Designing a minibinder for extracellular matrix regulatory protein B

How can a small protein cover oily side chains while also accommodating the charges and backbone groups among them? That is the problem posed by this site on extracellular matrix regulatory protein B from Bacillus subtilis. All structures and outcomes here are computed rather than measured, so even plausible effects on binding remain predictions.

Target sequence: MYIHLGDDFVVSTRDIVGIFDFKANMSPIVEEFLKKQKHKVVPSVNGTPKSIVVTVQNIYYSPLSSSTLKKRAQFMFEIDS

Starting binder: SALFEPIMIAVKAFVYQTRDAKKEGKIGEAIIVGSEDAIKEFIKQAKKLMKEAGLSDSDLTVEKLVQ

Modelled complex:
């Protein structure tokens, strides 16, 4: 099962570890921490991200809110179950 | 295990974001997706790091999506 994160990124729901909300702005401390994770962070394509999606392989910046991504993930779990 | 590193990255990102959200009078929010065991490990590690960071349960919410 896959969900779109926006910006043409698609991830398997089984690979998602956590989804975090940026509110208005990403914390500078979080931004610096994620940059130190080297090749695991997929660069943002457009604009200001609304959420971070951490997966087994990569960390994605998403233009979608954590609420939106939660709804997509919950819908996929209901279909897949 | 292969899941420990991504869990720790998620925990650290969440706690750091929650600390900064608290400075603005906001609550940190996380959605944790995985097996029951992976979610339990996340919560365990998050509680440790929150305690070290001076955060309490009122500073955040965590929603669990069990696969």
């Amino acid at each position: 099962m896959y969900i779109h994160l926006g910006d043409d990124f698609v991830v398997s729901t089984r690979d998602i570890v956590g989804i975090f909300d940026f509110k208005a702005n990403m914390s500078p401390i979080v931004e610096e921490f994620l940059k130190k994770q080297k090749h695991k962070v997929v660069p943002s394509v457009n604009g200001t991200p609304k959420s971070i999606v951490v997966t087994v392989q990569n960390i994605y910046y998403s233009p979608l809110s954590s609420s939106t991504l939660k709804k997509r993930a919950q819908f996929m779990f209901e279909i897949d179950s | 295990s292969a899941l420990f590193e991504p869990i720790m990255i998620a925990v650290k990102a969440f706690v750091y974001q929650t600390r900064d959200a608290k400075k603005e009078g906001k609550i940190g929010e996380a959605i944790i997706v995985g097996s029951e065991d992976a979610i339990k490990e996340f919560i365990k590690q998050a509680k440790k790091l929150m305690k070290e960071a001076g955060l309490s349960d009122s500073d955040l919410t965590v929603e669990k999506l069990v696969q």

The 67-residue binder meets the target mainly through its first helix and two strands. Every mutation is in the binder, and each candidate is compared with the parent sequence, meaning the best design so far.

1. Problem: K12E changes a first-helix lysine resting on target Phe33, and Q67N shortens the terminal glutamine, which touches target Phe77 and hydrogen-bonds to the backbone of target Thr13. Which should bind more strongly, candidate or parent sequence? Solution: The candidate is predicted to be slightly stronger, and both mutations are kept. The two phenylalanine contacts persist, the Thr13 bond disappears, and binder Gln17 gains a hydrogen bond to the backbone of target Asp21. Neither mutation can be credited alone.

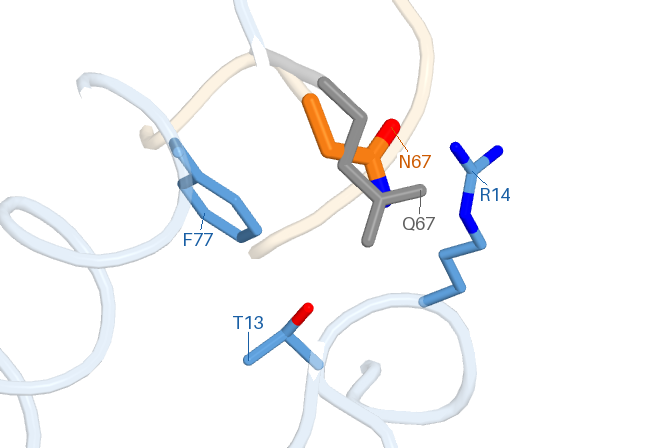
Q67N beside target Thr13, Arg14 and Phe77, with the old side chain gray, the new one orange and target residues blue. The close-ups each come from a single predicted structure, whose polar contacts are dashed; the text counts only contacts that most of the models share.

2. Problem: E5S replaces the first-helix glutamate that forms a salt bridge with target Lys40. What is the predicted effect on binding? Solution: Decline, so the parent sequence stays. Binder Ser5 finds no lasting contact, probably because a short, neutral side chain cannot replace the charge pair.

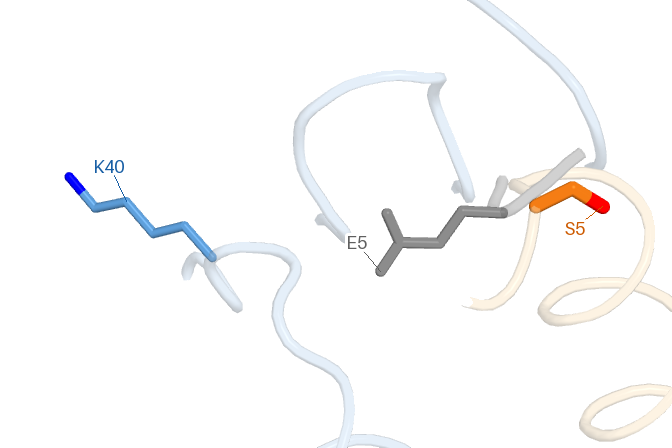
E5S with target Lys40.

3. Problem: I9Y enlarges a first-helix isoleucine lying against target Phe33, Gln37, Val54 and Ile59. Is this a better binder? Solution: No, the two are predicted to be on par, and isoleucine stays. The binder shifts, and its tyrosine meets target Phe33 and Lys36. New packing by binder Ile7 and Ala10 may offset the losses, which include the salt bridge to target Lys40.

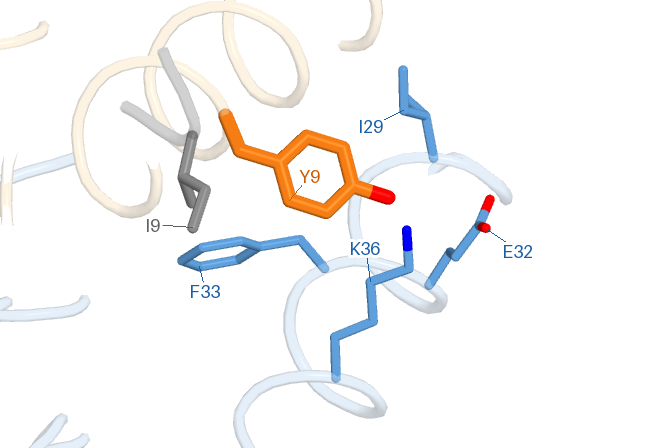
I9Y with target Ile29, Glu32, Phe33 and Lys36, the old binder overlaid on the new pose.

4. Problem: E24G removes a first-helix side chain that has no stable contact with the target. Which sequence ranks higher? Solution: The parent sequence is expected to bind more strongly and is retained. Glycine makes no stable contact either, while binder Tyr16 and Ile32 lose their packing on target Phe33 and Phe20, respectively. Glycine's flexibility may loosen the helix.

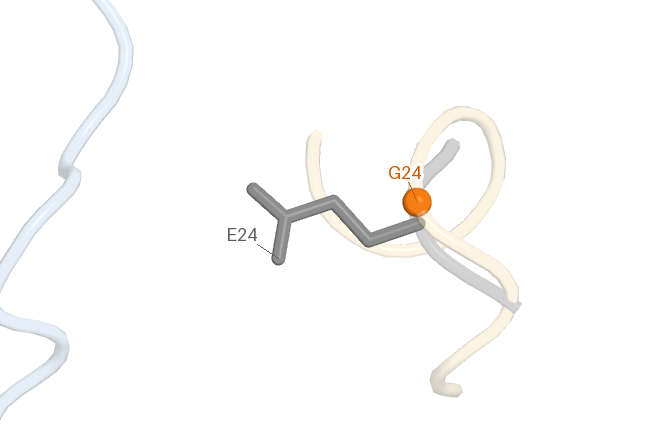
E24G, with no target residue near enough to draw.

5. Problem: Y16E replaces a first-helix tyrosine that covers target Ile29 and Phe33. What verdict describes the modelled change in binding? Solution: Decline, and tyrosine stays. The glutamate touches target Ile29 and Val30 but misses Phe33. A carboxylate is probably a poor substitute for an aromatic ring on this oily patch.

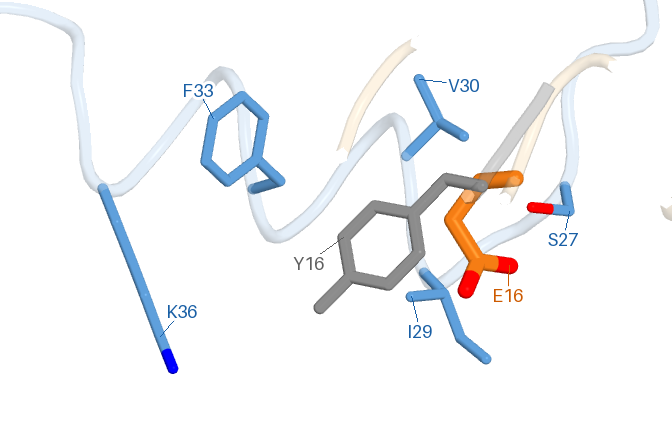
Y16E among target Ser27, Ile29, Val30, Phe33 and Lys36.

6. Problem: E63Q neutralizes a second-strand glutamate that lies against target Lys70 and forms a salt bridge with it. Would you expect tighter binding? Solution: No, predicted binding is about equal, and the parent sequence stands. Glutamine still touches that lysine and hydrogen-bonds to it, which may compensate for the missing charge.

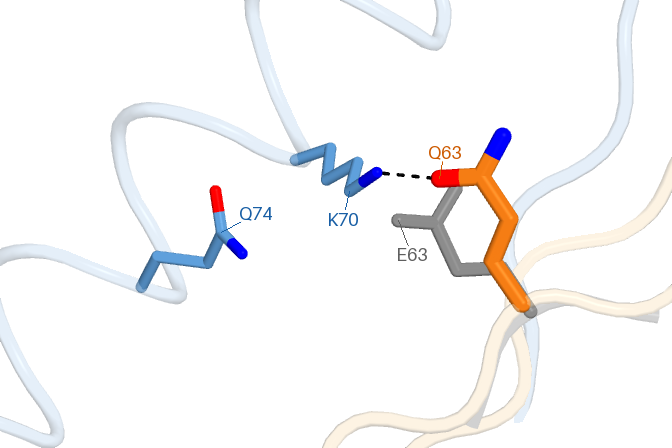
E63Q beside target Lys70 and Gln74.

7. Problem: E5W puts tryptophan in place of the glutamate paired with target Lys40. Which version should hold the target more firmly? Solution: The prediction favors the parent sequence, which stays. Tryptophan contacts target Lys40, Val56 and Gln57 but cannot form the salt bridge. Since both a small and a large neutral residue fare worse, the charge likely matters here.

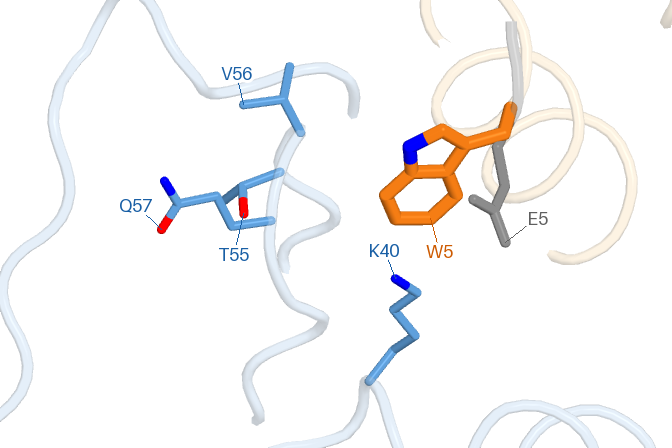
E5W with target Lys40, Thr55, Val56 and Gln57.

8. Problem: V33Y enlarges a first-strand valine that touches target Ile16 and Phe77 and pairs its backbone with target Val17. What happens to computed binding? Solution: Decline, so valine remains. Tyrosine keeps those contacts and adds target Ile19 and Ala73, but the binder's first helix loses its salt bridge to target Lys40 and packing on target Val54 and Val56. The bulky ring may be accommodated at the helix's expense.

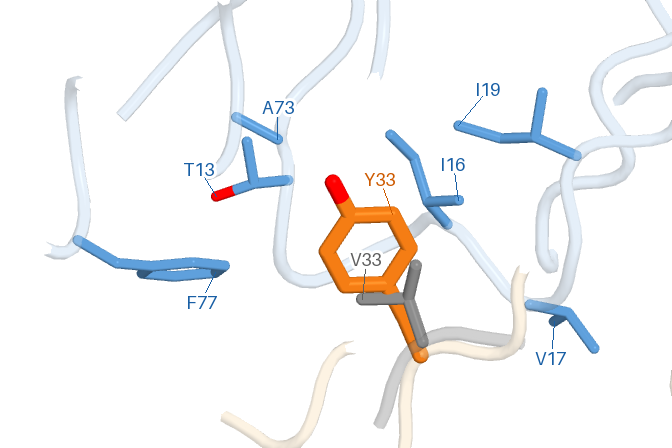
V33Y among target Thr13, Ile16, Val17, Ile19, Ala73 and Phe77.

9. Problem: E29H replaces a first-strand glutamate that bonds through its backbone to target Asp21, close to that residue's like charge. V33I extends the valine touching target Ile16 and Phe77. Is this candidate the better binder? Solution: No, they are modelled as comparable, and neither mutation is kept. Histidine only grazes target Ile19, Phe20 and Asp21, while isoleucine preserves valine's contacts. Relief of repulsion may be balanced by the lost hydrogen bonds.

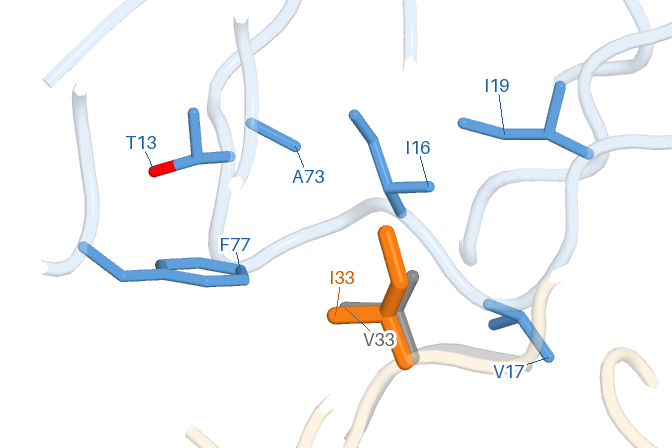
V33I with target Thr13, Ile16, Val17, Ile19, Ala73 and Phe77.

10. Problem: I31W changes a first-strand isoleucine that pairs its backbone with target Ile19 and nestles against target Ile19, Ser66 and Lys70. How do the two sequences rank? Solution: The parent sequence has stronger predicted binding and stays. Tryptophan retains the backbone bond but packs only against target Ser66, suggesting that its broad ring fits less well than a compact, branched side chain.

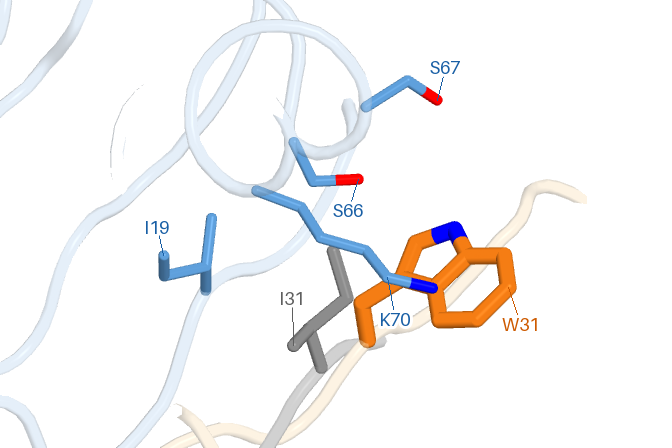
I31W beside target Ile19, Ser66, Ser67 and Lys70.

11. Problem: E12K and A13L alter first-helix neighbors that touch target Phe33 and Phe20, respectively. Which word sums up the expected effect on binding? Solution: Decline, and a large one, so both are set aside. The binder cannot be placed reliably on the target, leaving no contacts to explain the result or separate the two mutations.

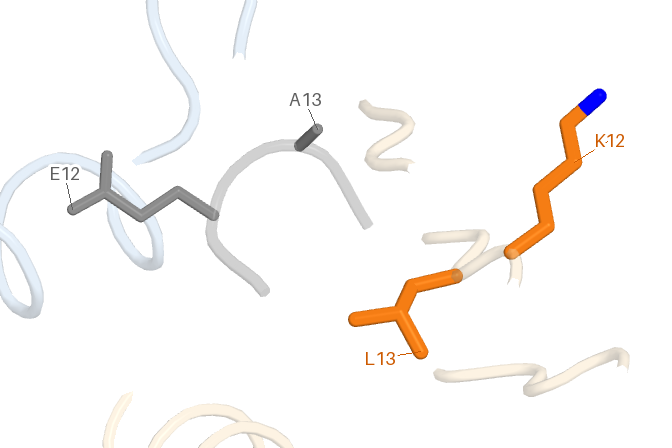
E12K and A13L, with the old binder overlaid on the new pose and no target residue near enough to draw.

12. Problem: P6A replaces a first-helix proline resting on target Val56. Does this make a better binder? Solution: Yes, it is predicted to bind better and becomes the parent sequence. Alanine only brushes target Val17, Val54, Thr55 and Val56, while binder Gln17 gains contact with target Val30. These contacts explain little; alanine may simply support the helix better than proline, which lacks a backbone hydrogen-bond donor.

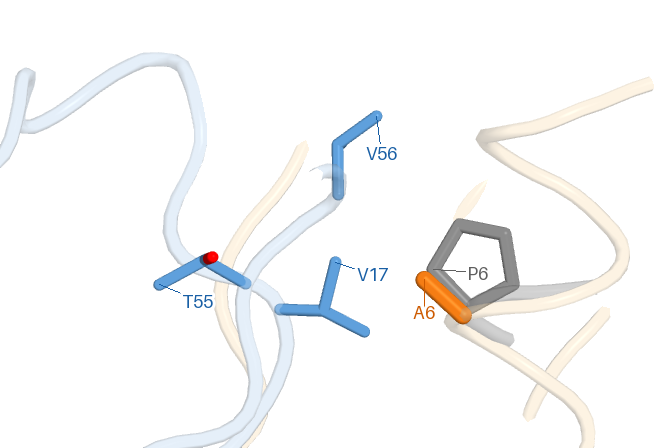
P6A near target Val17, Thr55 and Val56.

13. Problem: D20N neutralizes a first-helix aspartate that touches and hydrogen-bonds to target Ser27, while V33I lengthens the valine against target Ile16 and Phe77. Which binds more strongly, candidate or parent sequence? Solution: Probably the parent sequence, which stays, though the prediction is uncertain. Asparagine keeps the hydrogen bonds but moves its packing to target Val30, and isoleucine repeats valine's contacts. Such small differences offer no clear cause.

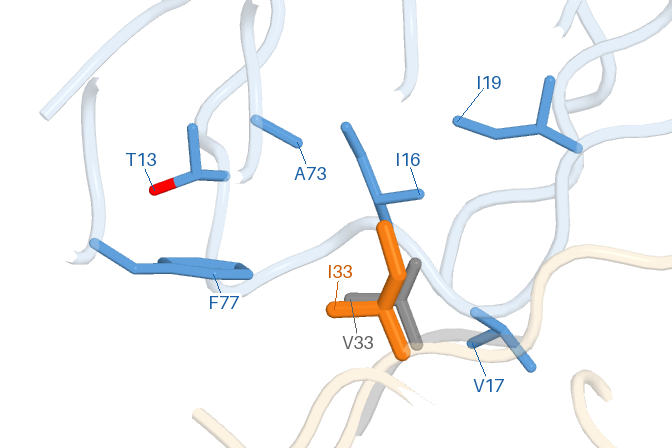
V33I beside target Thr13, Ile16, Val17, Ile19, Ala73 and Phe77.

14. Problem: F14A removes a first-helix ring that leans on target Phe20. What is the predicted consequence for binding? Solution: Improvement, and the mutation is carried forward. Alanine scarcely reaches that residue, but binder Ala13 now packs against it, and binder Glu12 gains a salt bridge with target Lys36. Removing bulk may let the helix settle more comfortably.

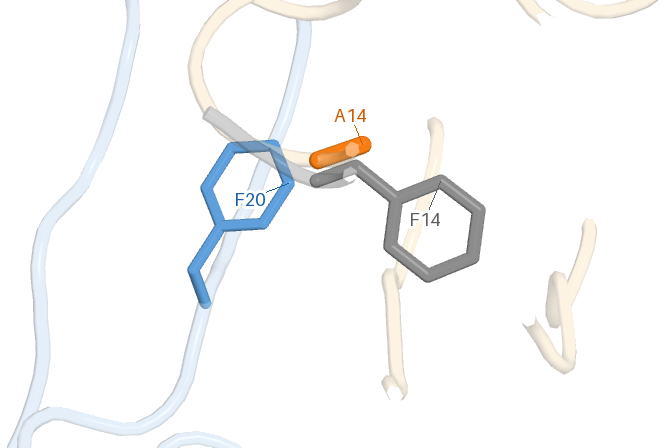
F14A with target Phe20.

15. Problem: A13L enlarges the first-helix alanine touching target Phe20 and Phe33, and L65I reshapes a second-strand leucine against target Lys70 and Gln74. Is the candidate a better binder? Solution: Yes, its computed binding is stronger, and both mutations are kept. Binder Leu13 reaches target Phe20 and Ile52, and binder Ile65 meets target Gln74 and Phe77, although the salt bridge to target Lys36 is lost. Either mutation could improve packing. A13L fared very differently alongside binder Pro6, Lys12, Phe14 and Leu65; perhaps Ala14 now leaves it room, but no candidate isolates that effect.

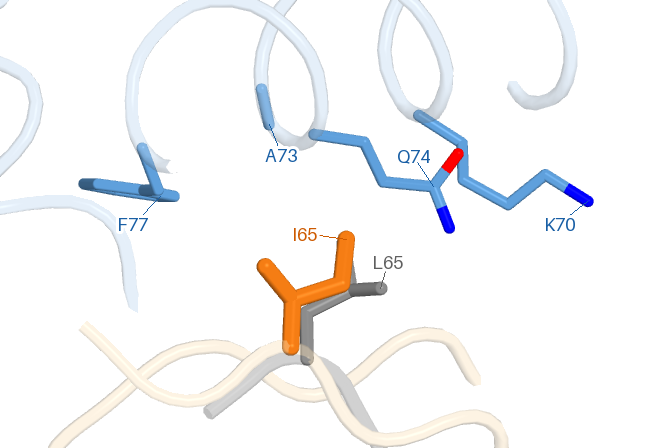
L65I among target Lys70, Ala73, Gln74 and Phe77.

This last candidate is the best overall. It carries P6A, K12E, A13L, F14A, L65I and Q67N, and is predicted to bind far better than the starting design, with a confidently modelled interface.

Final binder: SALFEAIMIAVELAVYQTRDAKKEGKIGEAIIVGSEDAIKEFIKQAKKLMKEAGLSDSDLTVEKIVN

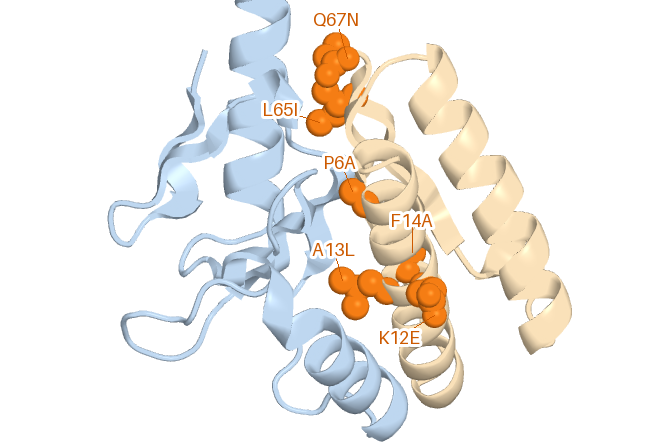
The whole final complex, with the target pale blue, the binder pale orange and side chains that differ from the start as orange spheres.

What, then, does this target want? The predictions favor a helix that lays binder Ile9, Ala10, Leu13 and Tyr16 across the oily surface formed by target Phe20, Ile29, Phe33, Ile52 and Val54, with small alanines at binder positions 6 and 14. Alongside it, they favor compact, branched side chains at binder positions 31 and 33, whose backbones pair with target Ile19 and Val17, while binder Ile65 covers target Gln74 and Phe77.

Around this center, the favored design pairs binder Glu5 with target Lys40, binder Asp20 with target Ser27, and binder Glu63 with target Lys70. Charge appears important at binder position 5, whereas glutamine serves about as well at 63. The predictions argue against large rings at binder positions 31 and 33, a carboxylate at 16, and glycine in the helix at 24. They also suggest judging each side chain together with its neighbors, since extra local contact can come at a cost elsewhere.